The starting design is a nanobody that lies across helices of a NUDE domain-containing protein from Clonostachys, touching them with all three CDR loops.

Target sequence: MSSENFDAKWTELSKAMAKLKDQTKECREALDKTESMSDEALEAKITALKSSNEEIKNQMKLLDAEEKNIEEKYRSMVQFKFVQESISDHRDSERMEFGAKITDLGAEMEINNLLIKSLEDSRREKSGGSEAK

Starting nanobody: QVQLVESGGGLVQAEGSLRLSCLVSGDVDYAYYSGWYRQAPGKQREFVARISGSGTTFYADSVRGRFTISKDNSKKTLYLQMGSLQPEDTAVYYCRLFDSGFYWGQGTQVTVSS

Structure prediction before any mutation:
Amino acid sequence: MSSENFDAKWTELSKAMAKLKDQTKECREALDKTESMSDEALEAKITALKSSNEEIKNQMKLLDAEEKNIEEKYRSMVQFKFVQESISDHRDSERMEFGAKITDLGAEMEINNLLIKSLEDSRREKSGGSEAK
Amino acid sequence: QVQLVESGGGLVQAEGSLRLSCLVSGDVDYAYYSGWYRQAPGKQREFVARISGSGTTFYADSVRGRFTISKDNSKKTLYLQMGSLQPEDTAVYYCRLFDSGFYWGQGTQVTVSS
Repeated sequence: MSSENFDAKWTELSKAMAKLKDQTKECREALDKTESMSDEALEAKITALKSSNEEIKNQMKLLDAEEKNIEEKYRSMVQFKFVQESISDHRDSERMEFGAKITDLGAEMEINNLLIKSLEDSRREKSGGSEAK
Repeated sequence: QVQLVESGGGLVQAEGSLRLSCLVSGDVDYAYYSGWYRQAPGKQREFVARISGSGTTFYADSVRGRFTISKDNSKKTLYLQMGSLQPEDTAVYYCRLFDSGFYWGQGTQVTVSS
């Protein structure tokens, strides 16, 4: 990886980390407020987050189908031998864009899963504490 | 709970081969996208390879032509066949499921001696 490419990726990672920290702060503040929430309200938030994850999975399905279609398109074009190398380079560039989209969707799902786990743990601790006394 | 267990690492001489496995267990649908990452001492974790649900693969330039990613959905197992190994491939290797959340296993150490 070239020095300029590394610097650009580091800048994008730093922006993503800052956004994640802001979302984590918002989530922690929301979780602090959920200590007074009913079990029904907590369950509704968990359900909404799980629904968001299902939408993300559907988007990954669409990306898989699109990436496969791009691969089939380029395979049919390689019968033109004198342009085969250029076609392959263009295909690889487009598939790197899919890597970025997949990474962004995965990061969103990671945040949702952290929130779900935290909310489920909070609900379990309230139940466990009640059952203990 | 989702668990990812990497295995198959070890010590191997340069130009040797290893096959890594990643067993996925727990309450999750098997991933549409999954992949392998690695982290050498003192370096950031870097992408190695990914495979889509339909089997479409993509590789980092540093491993293209030497490594092959594959998966077996019925066994919930992701594989990385590593050939022509070099000392620069020495790292802890991690698998990841992109649609199963933020899970990284303990990793499996690969050490390539010259």

All structures here, and every rise or fall in binding, come from computation and have not been checked by experiment. Residues are numbered sequentially along each chain, not by an antibody scheme.

In CDR1, Tyr32 meets target Lys61, and Tyr33 lies against target Asp64 and Ile102. CDR2 makes polar contacts with target Asp64, Glu67 and Arg95, while CDR3 covers target Met60, Ile102, Met109 and Glu110. Framework Gln44 rests on target Trp10. This design is the first baseline, meaning the best design so far, from which each candidate is made and against which it is judged. Swapped residues are always the binder's.

## Positions 53 and 58

What follows from serine in place of Gly53 and alanine in place of Phe58? The glycine grazes target Asp64, and the ring rests on target Arg95 and Met96.

Predicted affinity falls, so the baseline stays. No reliable pose emerges to explain why. Position 53 may have little room for a side chain, but the two swaps cannot be separated here.

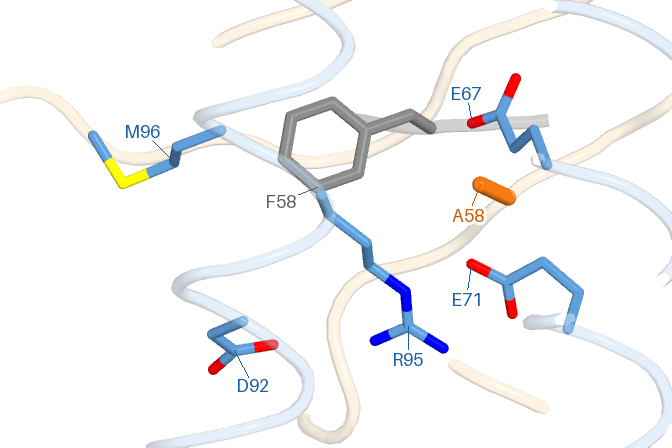
Alanine in place of Phe58, with the old side chain gray, the new one orange, and target residues including Asp92, Arg95 and Met96 blue. The close-ups each come from a single predicted structure, whose polar contacts are dashed; only those that persist from model to model count as bonds in the text.

## Positions 53, 98, 99 and 101

How does a candidate fare with leucine in place of both Gly53 and Phe98, lysine in place of Asp99 and asparagine in place of Gly101? Binder Phe98 contacts target Met60 and Ile102, Asp99 contacts target Met109, and both glycines touch only lightly.

It is a poorer predicted binder and is dropped. Its contacts are uncertain, though leucine might cover the hydrophobic patch less fully than a ring.

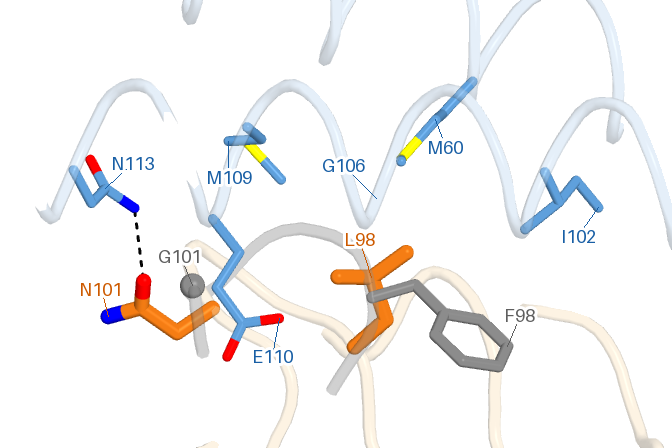
Leucine in place of Phe98 and asparagine in place of Gly101, near target Met60, Ile102, Met109 and Asn113.

## Positions 54 and 58

What does tyrosine do in place of both Ser54 and Phe58? The serine hydrogen-bonds to target Asp64 through backbone and side chain, while Phe58 covers target Arg95 and Met96.

The modelled interaction gets much weaker, and neither swap is kept. The candidate cannot be placed confidently, but tyrosine probably holds its hydroxyl too far out to reproduce serine's bond.

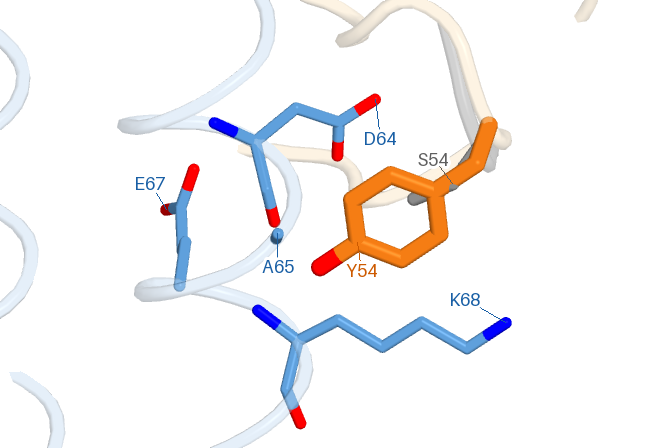
Tyrosine in place of Ser54, overlaid on the baseline pose beside target Asp64 and Lys68.

## Positions 53 and 56

What happens with serine in place of Gly53, which brushes target Asp64, and glycine in place of Thr56, which leans on target Glu67?

The pair is predicted to destabilize the complex greatly and is discarded. There is no dependable structure to inspect. Glycine removes the side chain that met Glu67, and relocating a glycine may also reshape the CDR2 turn.

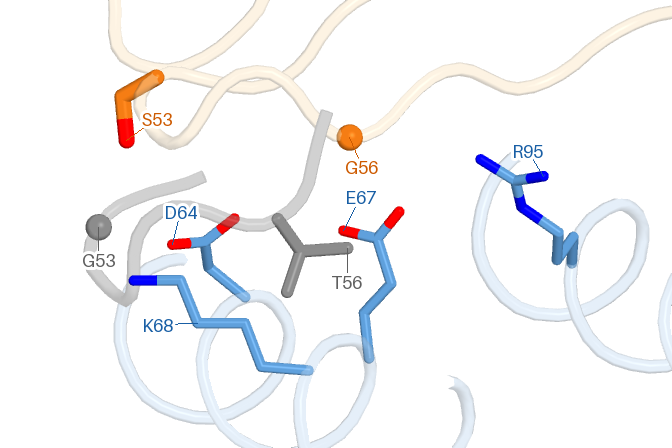
Glycine in place of Thr56 and serine in place of Gly53, with target Asp64, Glu67 and Lys68.

## Positions 54 and 96

What is the effect of tyrosine in place of Ser54 and proline in place of Arg96? Ser54 bonds to target Asp64, whereas Arg96 has no lasting target contact.

Predicted affinity falls steeply, leaving the baseline unchanged. With the pose unresolved, plausible causes are lost bonding to Asp64 and proline distorting the base of CDR3.

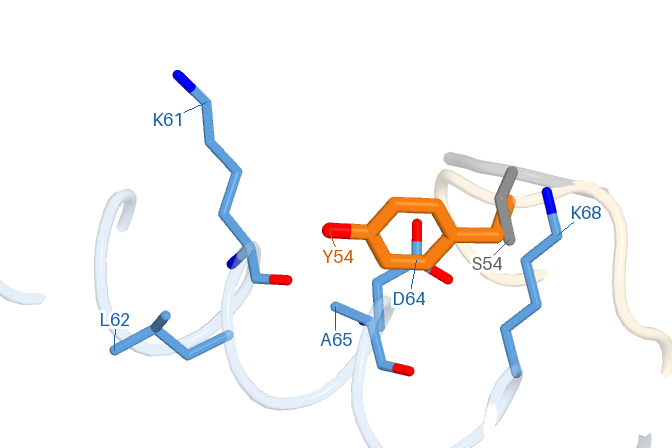
Tyrosine in place of Ser54, superimposed on the baseline pose near target Lys61, Asp64 and Lys68.

## Positions 57 and 102

How does the complex respond to arginine in place of Thr57 and isoleucine in place of Phe102? The threonine's backbone bonds to target Arg95, and the ring lies against target Glu110.

These swaps are predicted to be very damaging and are set aside. No clear binding mode appears. Arginine might repel Arg95, and isoleucine lacks the ring's broad face.

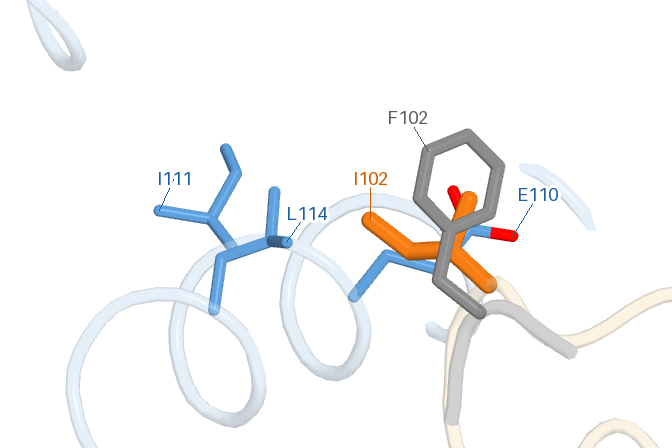
Isoleucine in place of Phe102, laid over the baseline pose by target Glu110, Ile111 and Leu114.

## Positions 50 and 54

What comes of histidine in place of Arg50 and aspartate in place of Ser54? Arg50 forms a salt bridge with target Glu67, bonds to the backbone of target Arg95 and touches target Ile102. Ser54 bonds to target Asp64.

This candidate is a far poorer predicted binder and goes no further. Its geometry is uncertain, but histidine is short and mostly neutral, and aspartate would face another negative charge.

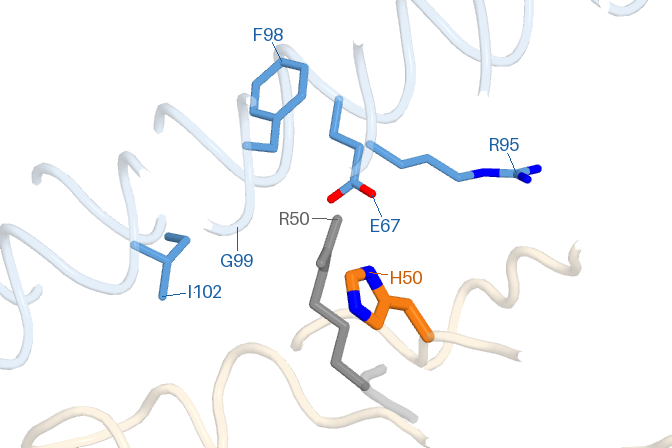
Histidine in place of Arg50, among target Glu67, Arg95, Phe98 and Ile102.

## Positions 33, 53, 54 and 98

What about lysine in place of Tyr33, glutamate in place of Gly53, isoleucine in place of Ser54 and tyrosine in place of Phe98? The first three surround target Asp64. Tyr33 also reaches target Glu67 and Ile102, and binder Phe98 covers target Met60 and Ile102.

The modelled interaction weakens sharply, so the baseline holds. No trustworthy pose singles out a cause, although the hydrogen bonding around Asp64 is probably disrupted.

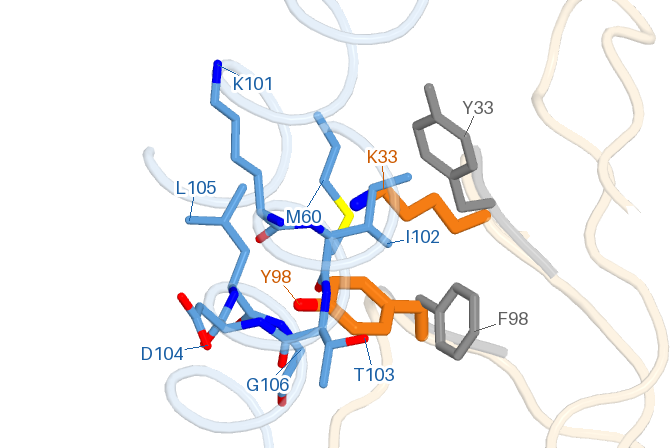
Lysine in place of Tyr33 and tyrosine in place of Phe98, overlaid on the baseline pose near target Met60, Ile102 and Thr103.

## Positions 58 and 98

What results from asparagine in place of Phe58 and arginine in place of Phe98? The first ring contacts target Arg95 and Met96, the second target Met60 and Ile102.

A large fall in predicted affinity rules the pair out. The new contacts are unknown, but burying arginine's charge against methionine and isoleucine would likely be costly.

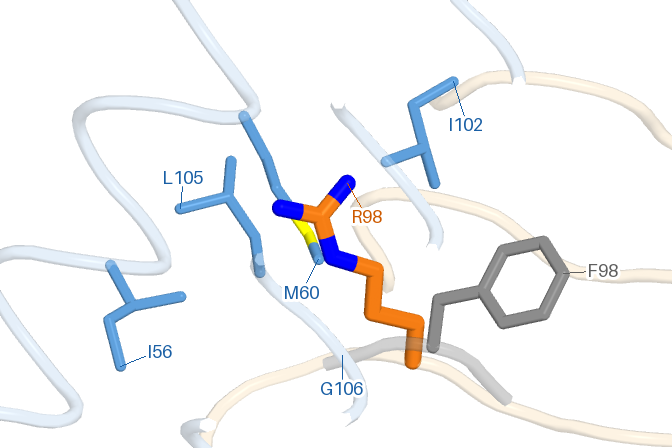
Arginine in place of Phe98, set onto the baseline pose beside target Met60, Ile102 and Leu105.

## Positions 33 and 50

How do phenylalanine in place of Tyr33 and proline in place of Arg50 affect the model? Both original residues make polar contacts with target Glu67 and touch target Ile102.

They are predicted to destabilize the complex severely and are not retained. The pose is undetermined, but neither new side chain can hydrogen-bond, which may leave Glu67 without partners.

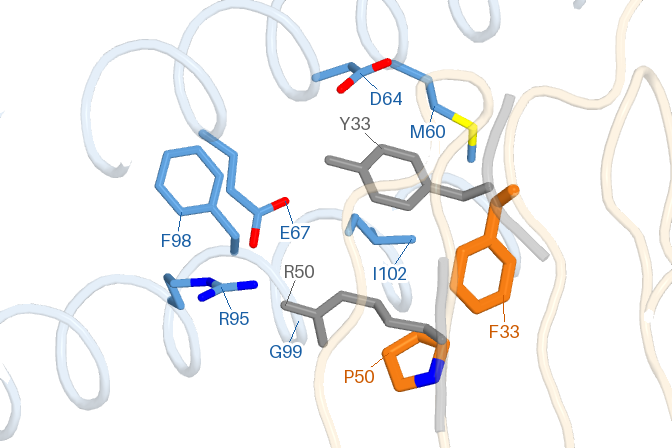
Phenylalanine in place of Tyr33 and proline in place of Arg50, overlaid on the baseline pose with target Asp64, Glu67 and Ile102.

## Positions 50 and 101

What changes with asparagine in place of Arg50 and proline in place of Gly101? The arginine pairs with target Glu67, while the glycine skims target Met109, Glu110 and Asn113.

Predicted binding is much weaker, and the baseline stands. No settled arrangement is found. Asparagine cannot supply the salt bridge, a likely cost, and proline may also constrain CDR3.

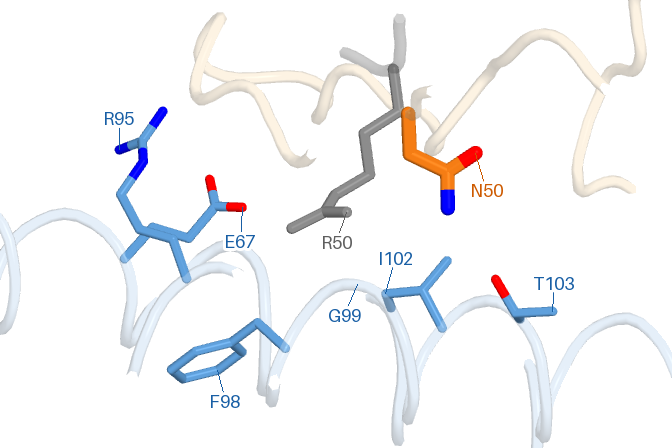
Asparagine in place of Arg50, with target Glu67, Arg95 and Ile102.

## Positions 98 and 102

Where do aspartate in place of Phe98 and histidine in place of Phe102 lead? Between them, these CDR3 rings contact target Met60, Ile102 and Glu110.

The combination is predicted to be highly damaging and is rejected. In the absence of a reliable pose, loss of hydrophobic surface from CDR3 is a reasonable guess at the cause.

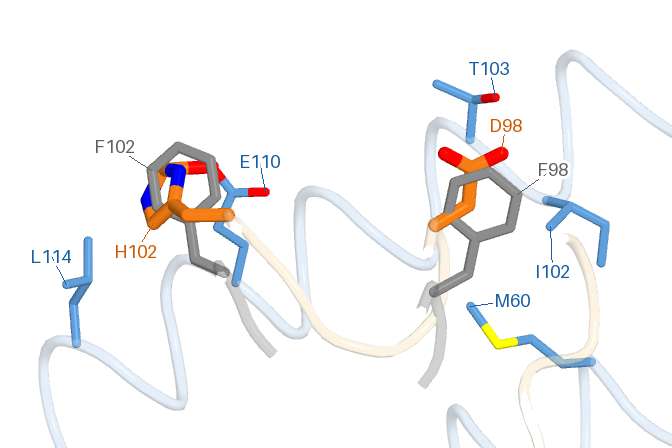
Aspartate in place of Phe98 and histidine in place of Phe102, near target Met60, Ile102 and Glu110.

## Positions 53, 56, 57 and 96

What should be expected from tyrosine in place of Gly53, glutamine in place of both Thr56 and Thr57, and lysine in place of Arg96? The first three border target Asp64, Glu67 and Arg95 respectively, and Arg96 has no regular target partner.

Predicted affinity drops far below the baseline, so none is kept. The contacts cannot be read with confidence, though larger side chains may crowd the CDR2 turn.

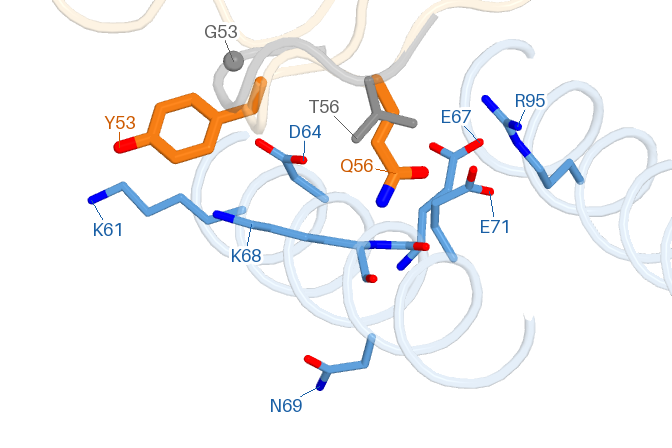
Glutamine in place of Thr56 and tyrosine in place of Gly53, superimposed on the baseline pose by target Asp64, Glu67 and Lys68.

## Positions 54 and 98

How does the design take proline in place of Ser54 and serine in place of Phe98? Ser54 bonds to target Asp64, and the ring sits on target Met60 and Ile102.

It becomes a much poorer predicted binder, and the starting design remains the baseline. The model gives no firm placement. Proline lacks both the backbone NH and the hydroxyl, and serine offers little hydrophobic surface, so either could contribute.

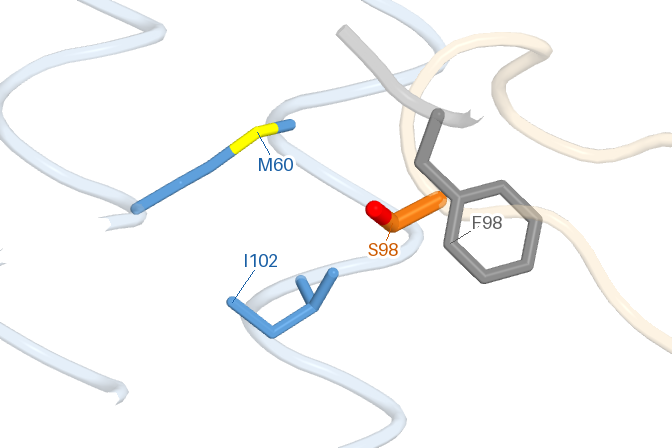
Serine in place of Phe98, beside target Met60 and Ile102.

## Positions 56 and 100

What happens with valine in place of Thr56 and aspartate in place of Ser100? The threonine leans on target Glu67, and the serine only brushes target Met109 and Asn113.

The pair is predicted to stabilize the complex, and this candidate becomes the baseline. Val56 contacts target Glu67 and Lys68. Asp100 forms a salt bridge with target Lys57 and a backbone hydrogen bond to target Asn113. Binder Tyr32, Phe58 and Phe102 gain contacts with target Lys57, Asp92 and Gly106 respectively.

Valine keeps threonine's branched shape and may better suit the carbon stems of long charged side chains, while aspartate supplies a complementary charge. Either swap, or both, could explain the gain.

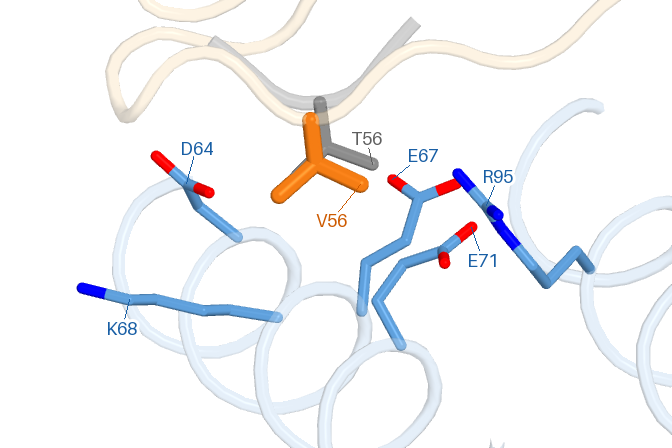
Valine in place of Thr56, with target Glu67, Lys68 and Glu71.

## Positions 28, 58, 99 and 101

What follows from threonine in place of Val28, alanine in place of Phe58, glutamate in place of Asp99 and arginine in place of Gly101? Val28 makes no consistent contact, and Phe58 now covers target Asp92, Arg95 and Met96. Asp99 grazes target Lys57 and Met109, and Gly101 grazes target Met109 and Asn113.

Predicted affinity rises, and all four swaps join the baseline. Thr28 stays out of the interface and Ala58 keeps only Arg95. Glu99 lightly touches Lys57, as Arg101 does target Met109, Glu110 and Asn113. Elsewhere, binder Ala31 gains a backbone bond to target Lys61 and binder Arg50 meets target Phe98, while binder Thr57 loses its bond to Arg95.

These contacts do not clearly explain the gain. Alanine at 58 also appeared in a poorer candidate, so a group's result is no verdict on each member.

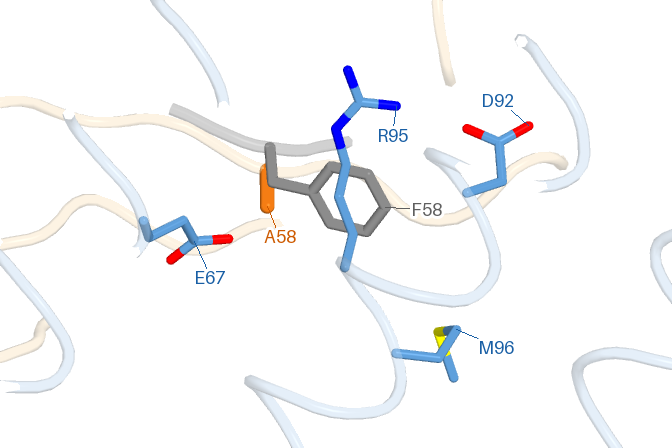
Alanine in place of Phe58, near target Asp92, Arg95 and Met96.

## Positions 30 and 52

What is the effect of phenylalanine in place of Tyr30 and leucine in place of Ser52? Tyr30 has no lasting target contact, while Ser52 touches target Asp64 and hydrogen-bonds to it.

The modelled interaction gets stronger, and both swaps are carried forward. Phe30 remains without a partner, and Leu52 rests on Asp64 without the hydrogen bond. The pose shifts, bringing binder Tyr33, Phe47 and Ser54 against target Thr103, Met96 and Lys68 respectively. Binder Ala31 loses its bond to target Lys61, and Tyr33 parts from target Met60 and the Asp64 backbone. Leucine's bulk may reseat the nanobody with packing that outweighs the lost bonds, though neither swap is tested alone.

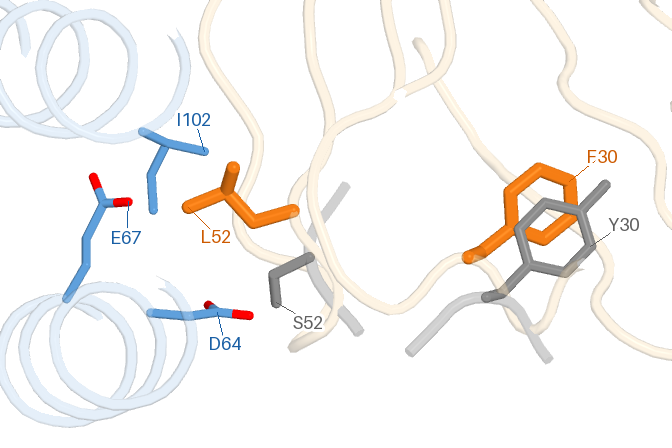
Leucine in place of Ser52 and phenylalanine in place of Tyr30, with target Asp64, Glu67 and Ile102.

## Positions 32, 58, 100 and 102

What comes of aspartate in place of Tyr32, lysine in place of Ala58, phenylalanine in place of Asp100 and histidine in place of Phe102? Tyr32 contacts target Met60 and Lys61, and Ala58 touches target Arg95. Asp100 bonds through its backbone to target Asn113, and Phe102 lies on target Thr103 and Gly106.

The set is predicted to be very damaging, so the baseline is kept. No convincing pose results. Lost ring packing and a lysine beside the positive Arg95 are both possible causes.

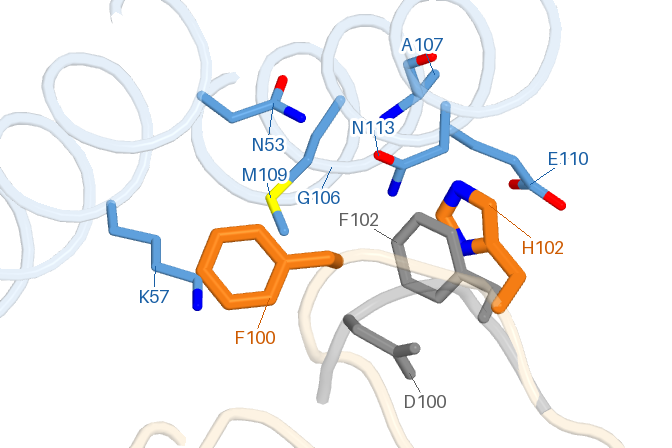
Histidine in place of Phe102 and phenylalanine in place of Asp100, overlaid on the baseline pose near target Lys57, Gly106 and Asn113.

## What the target favors

The best design overall is: QVQLVESGGGLVQAEGSLRLSCLVSGDTDFAYYSGWYRQAPGKQREFVARILGSGVTAYADSVRGRFTISKDNSKKTLYLQMGSLQPEDTAVYYCRLFEDRFYWGQGTQVTVSS

It carries Thr28, Phe30, Leu52, Val56, Ala58, Glu99, Asp100 and Arg101. It is a far better predicted binder than the start, with an interface modelled at moderate confidence.

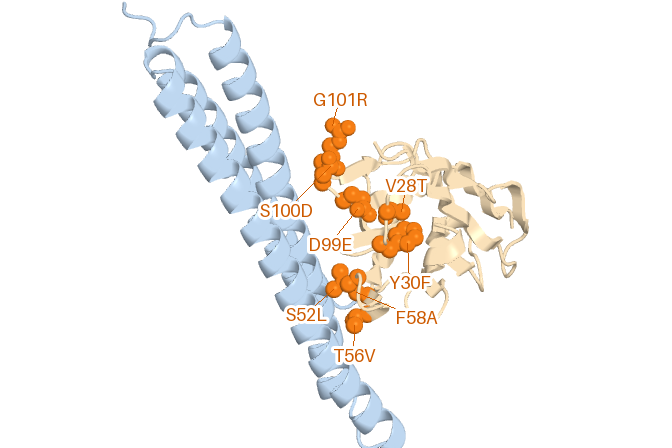
The whole final complex, with the target pale blue, the binder pale orange and side chains that differ from the start as orange spheres.

Since swaps always come in groups, preferences at single positions are inferences. The predictions favor aromatic binder residues along the helices: Tyr32 on target Met60 and Lys61, Tyr33 on target Ile102 and Thr103, Phe98 on target Met60, Gly106 and Met109, and Phe102 on target Thr103 and Gly106.

In CDR2 they favor Arg50 paired with target Glu67, and small Gly53 and Ser54 hydrogen-bonded to target Asp64. Aliphatic side chains suit the flanks, with Leu52 on Asp64 and Val56 on target Glu67, Lys68 and Glu71. Alanine can suffice at 58. Charged residues fit the edges, where Asp100 meets target Asn113, Arg101 meets target Glu110 and framework Arg64 pairs with target Asp92.

The predictions argue against removing the binder's Arg50, enlarging positions 53 or 54, replacing the rings at 32, 33, 98 or 102, and introducing proline at the loop positions tried.